Tuning a minibinder against the AmbE carrier domain

The most distinctive residue of this site is a serine at the start of a helix, in the position where carrier domains normally bear their phosphopantetheine arm. The target was the carrier domain of the AMB antimetabolite synthetase AmbE from Pseudomonas aeruginosa, and the binder was a helical miniprotein of 72 residues. Every structure and binding effect here came from computation, and none was measured.

Target sequence: AEDSVELRRVLKVLSRVLGRPLAADQGFASAGGHSLLGVQAIAELRRLTGRQLSLGLLQGDPDAREVVRRCHAAD

Starting binder: SEERKRRLKRVAKREVRRLKREGVPEELAERVLKEMNKVAELVEDSEEEEREIKQAIEKHGDFVIAKFKAAQ

Predicted starting complex, target first:
Amino acid sequence: AEDSVELRRVLKVLSRVLGRPLAADQGFASAGGHSLLGVQAIAELRRLTGRQLSLGLLQGDPDAREVVRRCHAAD
Amino acid sequence: SEERKRRLKRVAKREVRRLKREGVPEELAERVLKEMNKVAELVEDSEEEEREIKQAIEKHGDFVIAKFKAAQ
């Protein structure tokens, strides 16, 4: 579902780091997320999920739904 | 480790000196330094993470220079 609890939480983190709302089908880099913001986002997502997320998590400009999938695949 | 953070902060200083040489205003360069140092503090105790964060800092330096020159 588009409004899953995990999707909302990931969107909240990414939007906060970007300083603007991110749509669920919008890529982080496409929304203006540069390399330093990417590292900050991953650090926040590590805290949110408790998972050992790679700093390459955002490669390929994934949207938030794909980020949720990648977080589940981590560890 | 604290040593990895220190090394990354030296990279950040080098990058900001490069920004200033390229004509980036002091105020903007200092904001960039603050942001790079914040990210350097996030490094975990791994050579791979240090390398990846170093690359992120360097890529951001390139981005700032490109954006500044495009605005001239």
């Amino acid at each position: 579902a588009e409004d899953s609890v995990e999707l909302r939480r990931v969107l909240k983190v990414l939007s906060r780091v970007l300083g603007r709302p991110l749509a669920a089908d919008q890529g982080f880099a496409s929304a203006g997320g540069h390399s330093l913001l990417g590292v900050q986002a991953i650090a926040e997502l590590r805290r949110l999920t408790g998972r050992q997320l790679s700093l390459g998590l955002l490669q390929g400009d994934p949207d938030a739904r794909e980020v949720v999938r990648r977080c589940h695949a981590a560890d | 480790s604290e040593e990895r953070k220190r090394r990354l902060k030296r990279v950040a200083k080098r990058e900001v000196r490069r920004l200033k040489r390229e004509g980036v205003p002091e105020e903007l360069a200092e904001r960039v330094l603050k942001e790079m140092n914040k990210v350097a503090e996030l490094v975990e105790d791994s050579e791979e993470e240090e390398r990846e964060i170093k690359q992120a800092i360097e890529k951001h330096g390139d981005f700032v220079i490109a954006k500044f020159k495009a605005a001239q």

On the target, that serine, Ser35, lay between His34 and Leu36. The helix continued through Val39, Gln40 and Ala43 to Arg46 and Arg47, followed by a loop bearing Gln52, Ser54 and Leu55.

The starting binder laid Val39 and Leu42 of its second helix against the middle of the target helix. Its Glu44, in a loop, and Glu49, in the third helix, formed salt bridges with target Arg46. Further along the binder's third helix, Glu52 and Ile53 met target Leu55, while Ala56, Lys59 and His60 covered the area around the serine. Each round mutated the best design so far, called the reference, and all mutations were in the binder.

Round 1. The mutations were Arg18Lys and Ile53Val, and predicted binding was essentially unchanged. Position 18, in the first helix, had no lasting contact with the target as either residue. Ile53 had rested against target Val39 and Leu55, whereas the shorter valine only grazed Leu55. Some packing by the binder's second helix also slipped, while its His60 gained a hydrogen bond to target His34, which may have compensated. The starting design remained the reference.

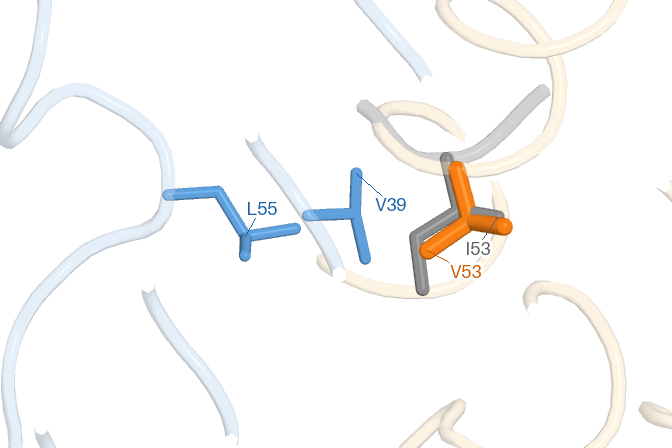
Ile53Val beside target Val39 and Leu55, with the old side chain in gray, the new one in orange and target residues in blue. The close-ups each come from a single predicted structure, whose polar contacts are dashed; some don't hold up in repeat predictions, and the text doesn't count them.

Round 2. The predicted effect of Lys38Leu with Leu42Ala was negative. Lys38 had only brushed target Gln40, and leucine made no regular contact. Leu42, however, had covered target Val39, Gln40 and Ala43, and alanine merely skimmed Ala43 and Arg46. Binder Ala56 also lost its backbone hydrogen bond to target Ser35. The missing hydrophobic bulk at 42 seemed the likelier cause, though the pair was tested together. Both were dropped.

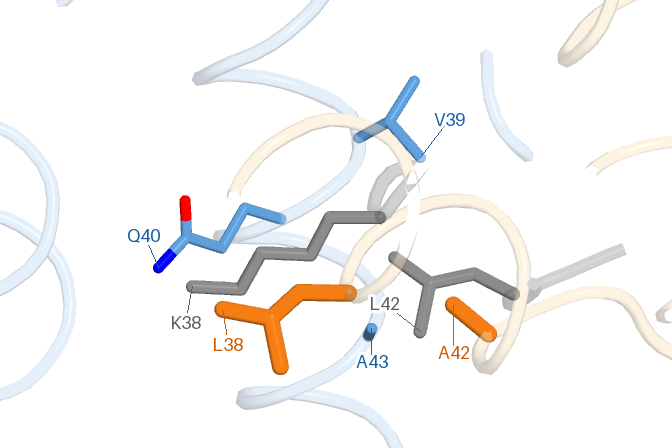
Leu42Ala and Lys38Leu with target Val39, Gln40 and Ala43.

Round 3. With Glu44Ile and Ile53Met, the binder was predicted to bind worse. Isoleucine had no charge to pair with target Arg46 and lost touch with the target. Methionine at 53 gave up target Leu55 and hardly reached Val39. Binder Leu42 and Glu49 lost some packing, and the Ala56 hydrogen bond disappeared again. Either mutation could have been responsible, and neither was kept.

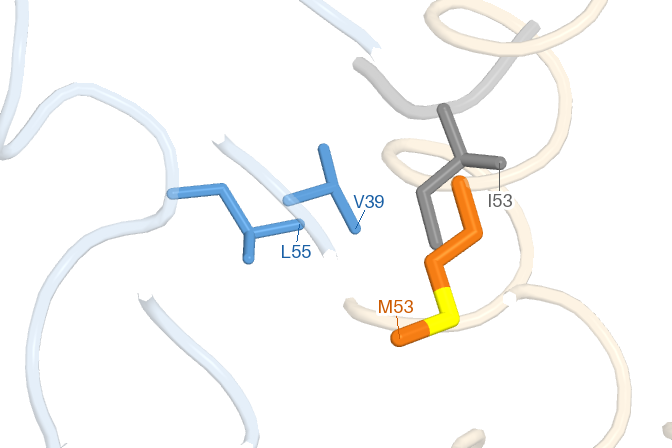
Ile53Met with target Val39 and Leu55.

Round 4. The mutation was Met36Phe, and predicted binding weakened sharply. Met36, in the second helix, had only lightly touched target Leu36, and with phenylalanine the binder could not be placed reliably on the target. A rigid ring may not have fitted where a flexible chain had, but there were no contacts to confirm that. Methionine stayed.

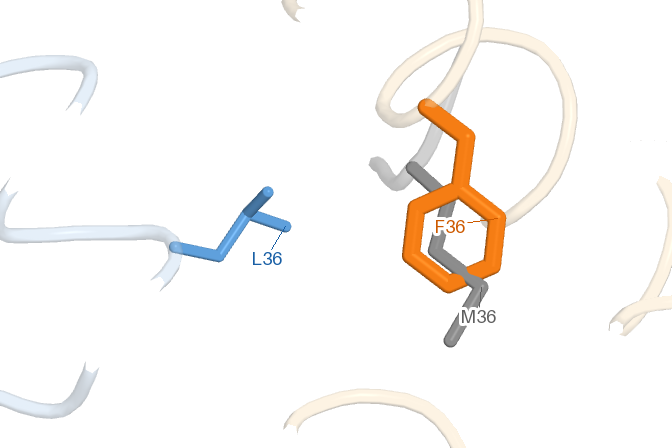
Met36Phe near target Leu36.

Round 5. The computed effect of Leu42Ile and Glu44Lys on binding was negative. Isoleucine still lay against target Val39 and Ala43 but no longer Gln40. Lysine replaced the salt bridge to target Arg46 with a glancing contact, and the Ala56 hydrogen bond was lost. Putting a positive charge beside an arginine probably hurt, although the altered shape at 42 could have contributed. The reference stood.

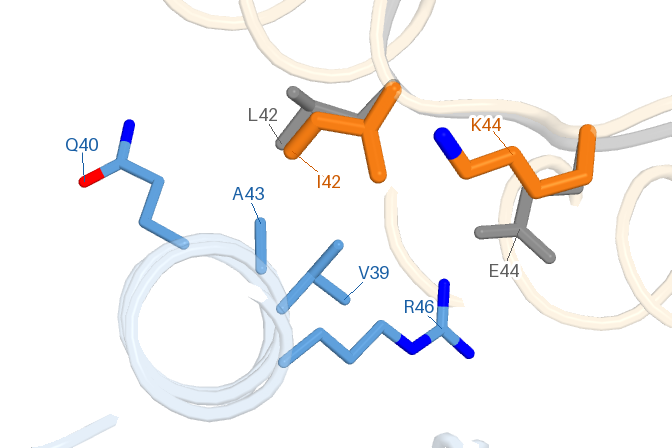
Leu42Ile and Glu44Lys with target Val39, Gln40, Ala43 and Arg46.

Round 6. Given Val39Ile and Ile53Leu, the binder was expected to bind far worse. Isoleucine at 39 met the same target residues as valine had: Leu36, Val39 and Gln40. Leucine at 53 lost target Leu55 and scarcely touched Val39. Both the binder's Glu44 salt bridge and its Ala56 hydrogen bond broke. These conservative swaps perhaps changed how the two helices sat on the target, an effect of shape since both positions stayed hydrophobic. They were discarded.

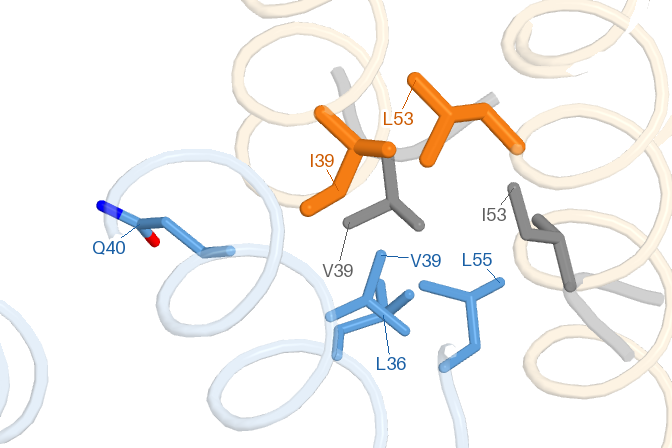
Val39Ile and Ile53Leu with target Leu36, Val39, Gln40 and Leu55.

Round 7. The mutations were Glu49Ile and Glu52Met, and modelled binding weakened greatly. Glu49 had both paired with target Arg46 and leaned on Leu55, while isoleucine kept only a faint contact with the arginine. Methionine at 52 held on to target Leu55 and added Ile42, but binder Leu42 came away from target Val39. The extra hydrophobic contact apparently could not make up for the lost salt bridge. Neither mutation went forward.

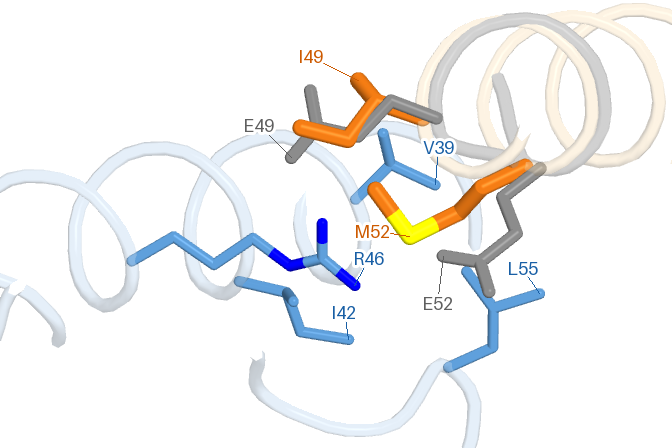
Glu52Met and Glu49Ile with target Val39, Ile42, Arg46 and Leu55, the old binder overlaid on the new pose.

Round 8. The predicted effect of His60Gln was strongly negative. The histidine ring had sat against target His34 and Leu36, and the glutamine variant yielded no trustworthy binding arrangement. Glutamine can form hydrogen bonds but has no flat ring, which suggested that ring packing mattered here. Histidine was retained.

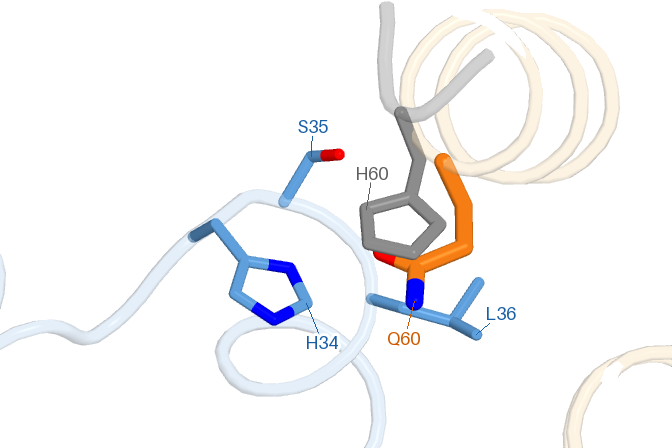
His60Gln with target His34, Ser35 and Leu36.

Round 9. With Ile57Asp, the binder was predicted to bind much worse. Ile57, in the third helix, had only just reached target Leu36, yet aspartate left the complex without a dependable pose. That small contact hardly explained the result. Possibly the isoleucine supported the binder's own helix packing, where a buried charge would be costly. The mutation was rejected.

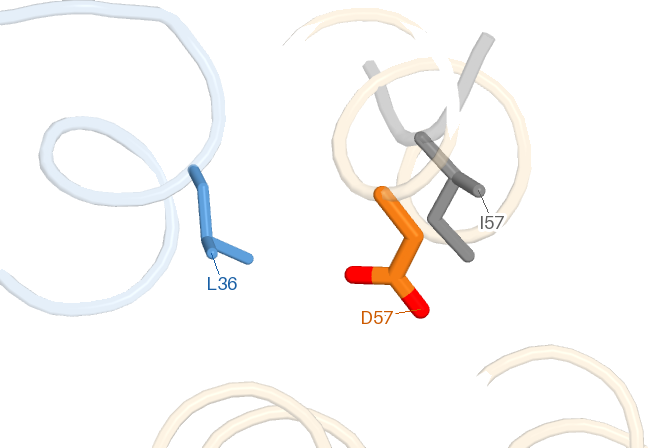
Ile57Asp near target Leu36.

Round 10. The mutation was Phe63Leu, and predicted binding improved. Phe63, further down the third helix, had made no consistent target contact, whereas leucine settled against target His34. The smaller, nonplanar side chain seemed to fit this edge of the site better, even though binder Val39 lost contact with target Gln40. As a single mutation it could be credited with the gain, and this design became the reference.

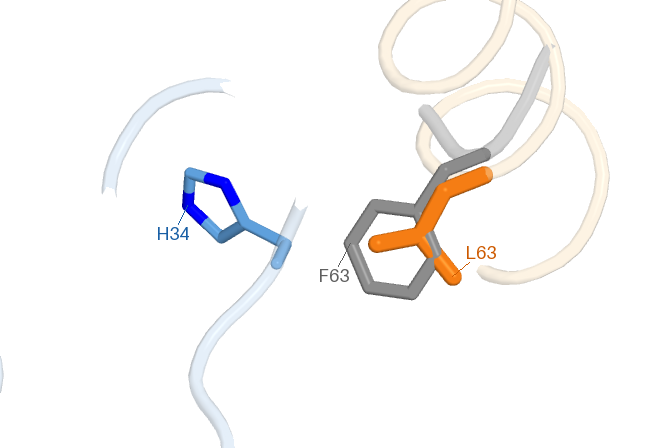
Phe63Leu beside target His34.

Round 11. The computed effect of Glu49Asp and His60Tyr was positive. Aspartate, though shorter, preserved the salt bridge to target Arg46 and the contact with Leu55. In the reference, His60 had hydrogen-bonded to target His34. Tyrosine gave that up, kept a ring against His34 and Leu36, and made a backbone hydrogen bond with Ser35. Binder Val39 regained target Gln40, and binder Glu44 added a hydrogen bond to target Gln52. Each mutation preserved its position's chemistry with a new reach, and the gain could not be assigned to either alone. Both joined Leu63 in the new reference.

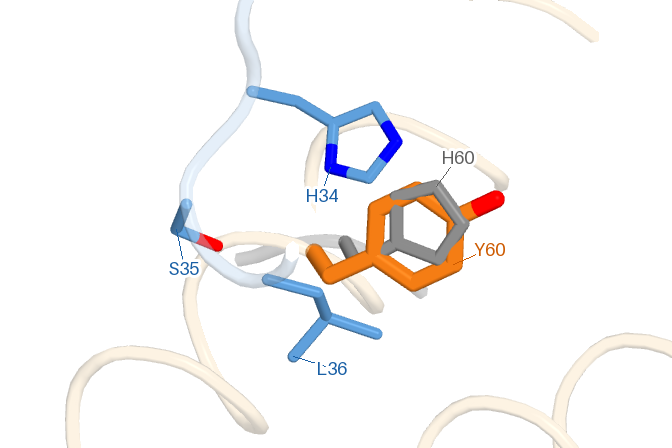
His60Tyr with target His34, Ser35 and Leu36.

Round 12. Carrying Glu44Met and Glu48Ala, the binder was expected to bind worse. Methionine lost the salt bridge to target Arg46 and the hydrogen bond to Gln52, leaving only a slight touch on the arginine. Glu48 had merely grazed target Ser54, and alanine did not hold that contact. Every replacement of Glu44 had now appeared in a poorer design, which pointed to its carboxylate, though always with a second mutation present. Both glutamates stayed.

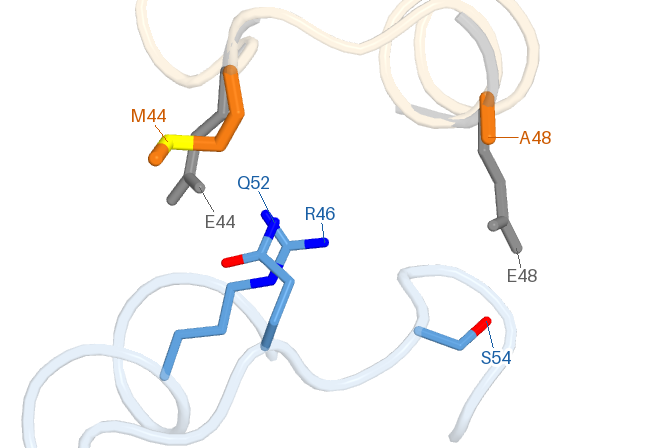
Glu44Met and Glu48Ala with target Arg46, Gln52 and Ser54.

Round 13. The mutations were Glu52Leu and Tyr60His, and predicted binding stayed about level. Leucine lay against target Leu55 as glutamate had. Histidine kept the contacts with target His34 and Leu36 without the hydrogen bond to Ser35, and binder Glu44 nestled closer against target Arg46. Either ring therefore seemed workable at 60, unless the leucine masked a loss, so tyrosine alone could not safely be credited for round 11. The reference was unchanged.

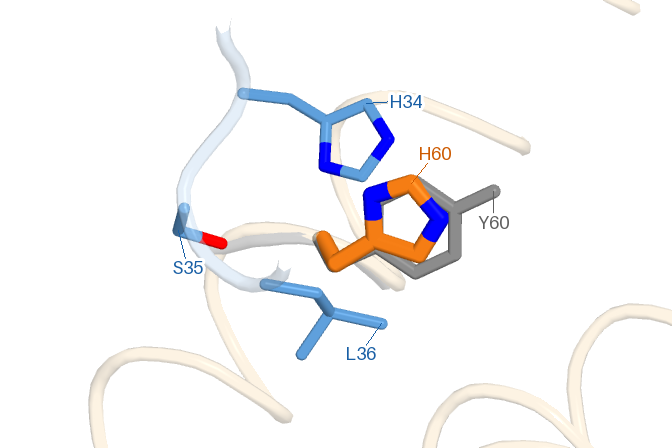
Tyr60His with target His34, Ser35 and Leu36.

Round 14. The modelled effect of Asp49Tyr and Ile57Trp was severely negative. Tyrosine gave up the salt bridge, instead hydrogen-bonding to the backbone of target Val39 and Ala43 and pressing against Ile42, Ala43 and Arg46. Tryptophan only brushed target Leu36 and Val39. The whole binder shifted: its Leu42 moved from target Gln40 toward Glu44 and Arg47, its Val39 left target Leu36, and its Glu44 lost target Gln52. The large rings probably forced a poorer fit that the new contacts could not rescue. Both were dropped.

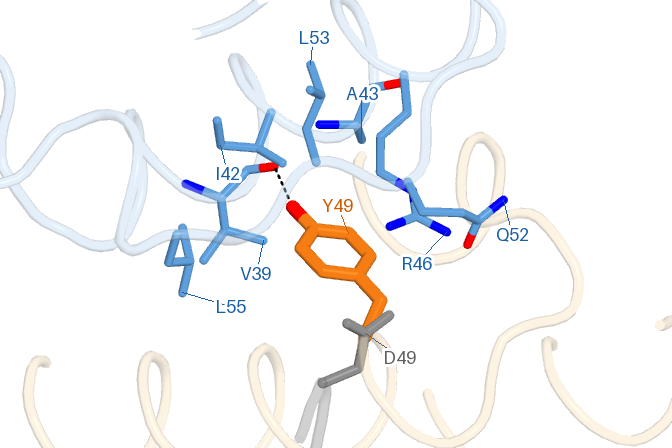
Asp49Tyr with target Val39, Ile42, Ala43, Arg46, Gln52, Leu53 and Leu55.

Round 15. With Glu52Tyr, the binder was predicted to bind about equally well. Tyrosine kept the contact with target Leu55 and extended to Gly56, with no evident benefit. Glutamate, leucine, methionine and tyrosine had all reached Leu55, suggesting that this position needed some length but no particular charge. Glutamate remained.

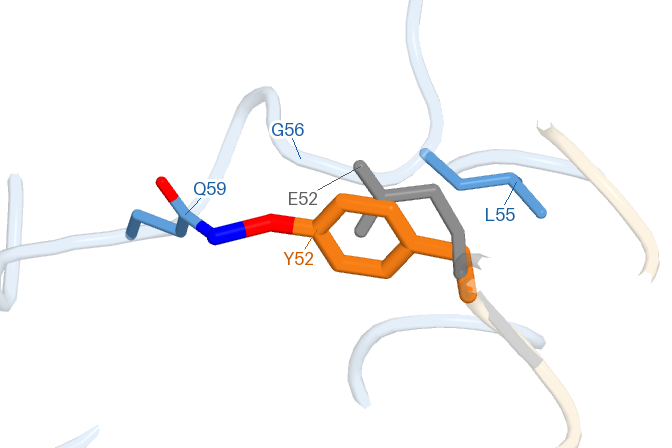
Glu52Tyr with target Leu55, Gly56 and Gln59.

Round 16. The mutation was Lys38Leu, and computed binding was roughly unchanged. The lysine's marginal contact with target Gln40 vanished at no apparent cost. This strengthened the case against Leu42Ala in round 2, although the reference had changed since then. The mutation was not kept.

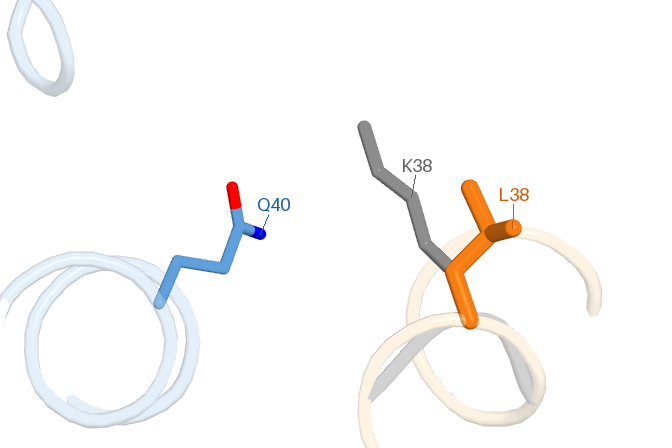
Lys38Leu near target Gln40.

The best design overall was the one from round 11, carrying Glu49Asp, His60Tyr and Phe63Leu. It was predicted to bind far better than the start, with a confidently modelled interface.

Final binder: SEERKRRLKRVAKREVRRLKREGVPEELAERVLKEMNKVAELVEDSEEDEREIKQAIEKYGDLVIAKFKAAQ

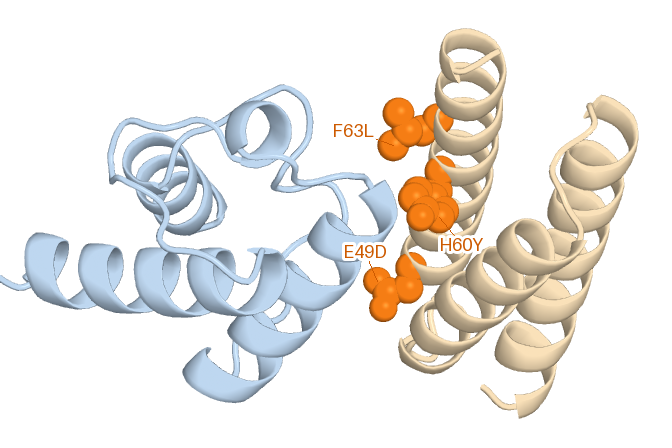
The final complex, with the target in pale blue, the binder in pale orange and the side chains that differ from the start as orange spheres.

Taken together, the predictions favored acidic residues at binder positions 44 and 49 facing target Arg46, with Glu44 also reaching target Gln52. Across the hydrophobic patch formed by target Leu36, Val39, Ala43 and Leu55, they favored binder Val39, Leu42 and Ile53, with valine apparently tolerated at 53. Around target His34, Ser35 and Leu36, they favored a tyrosine or histidine ring at binder 60, leucine at 63, and keeping the Ala56 backbone hydrogen bond to the serine. Binder positions 38 and 52 looked permissive.

The predictions argued against phenylalanine at binder 36, aspartate at 57 and glutamine at 60. On the less direct evidence of paired mutations, they also disfavored removing or reversing either charge facing the arginine, shrinking Leu42, putting leucine or methionine at 53, and crowding 49 and 57 with large rings.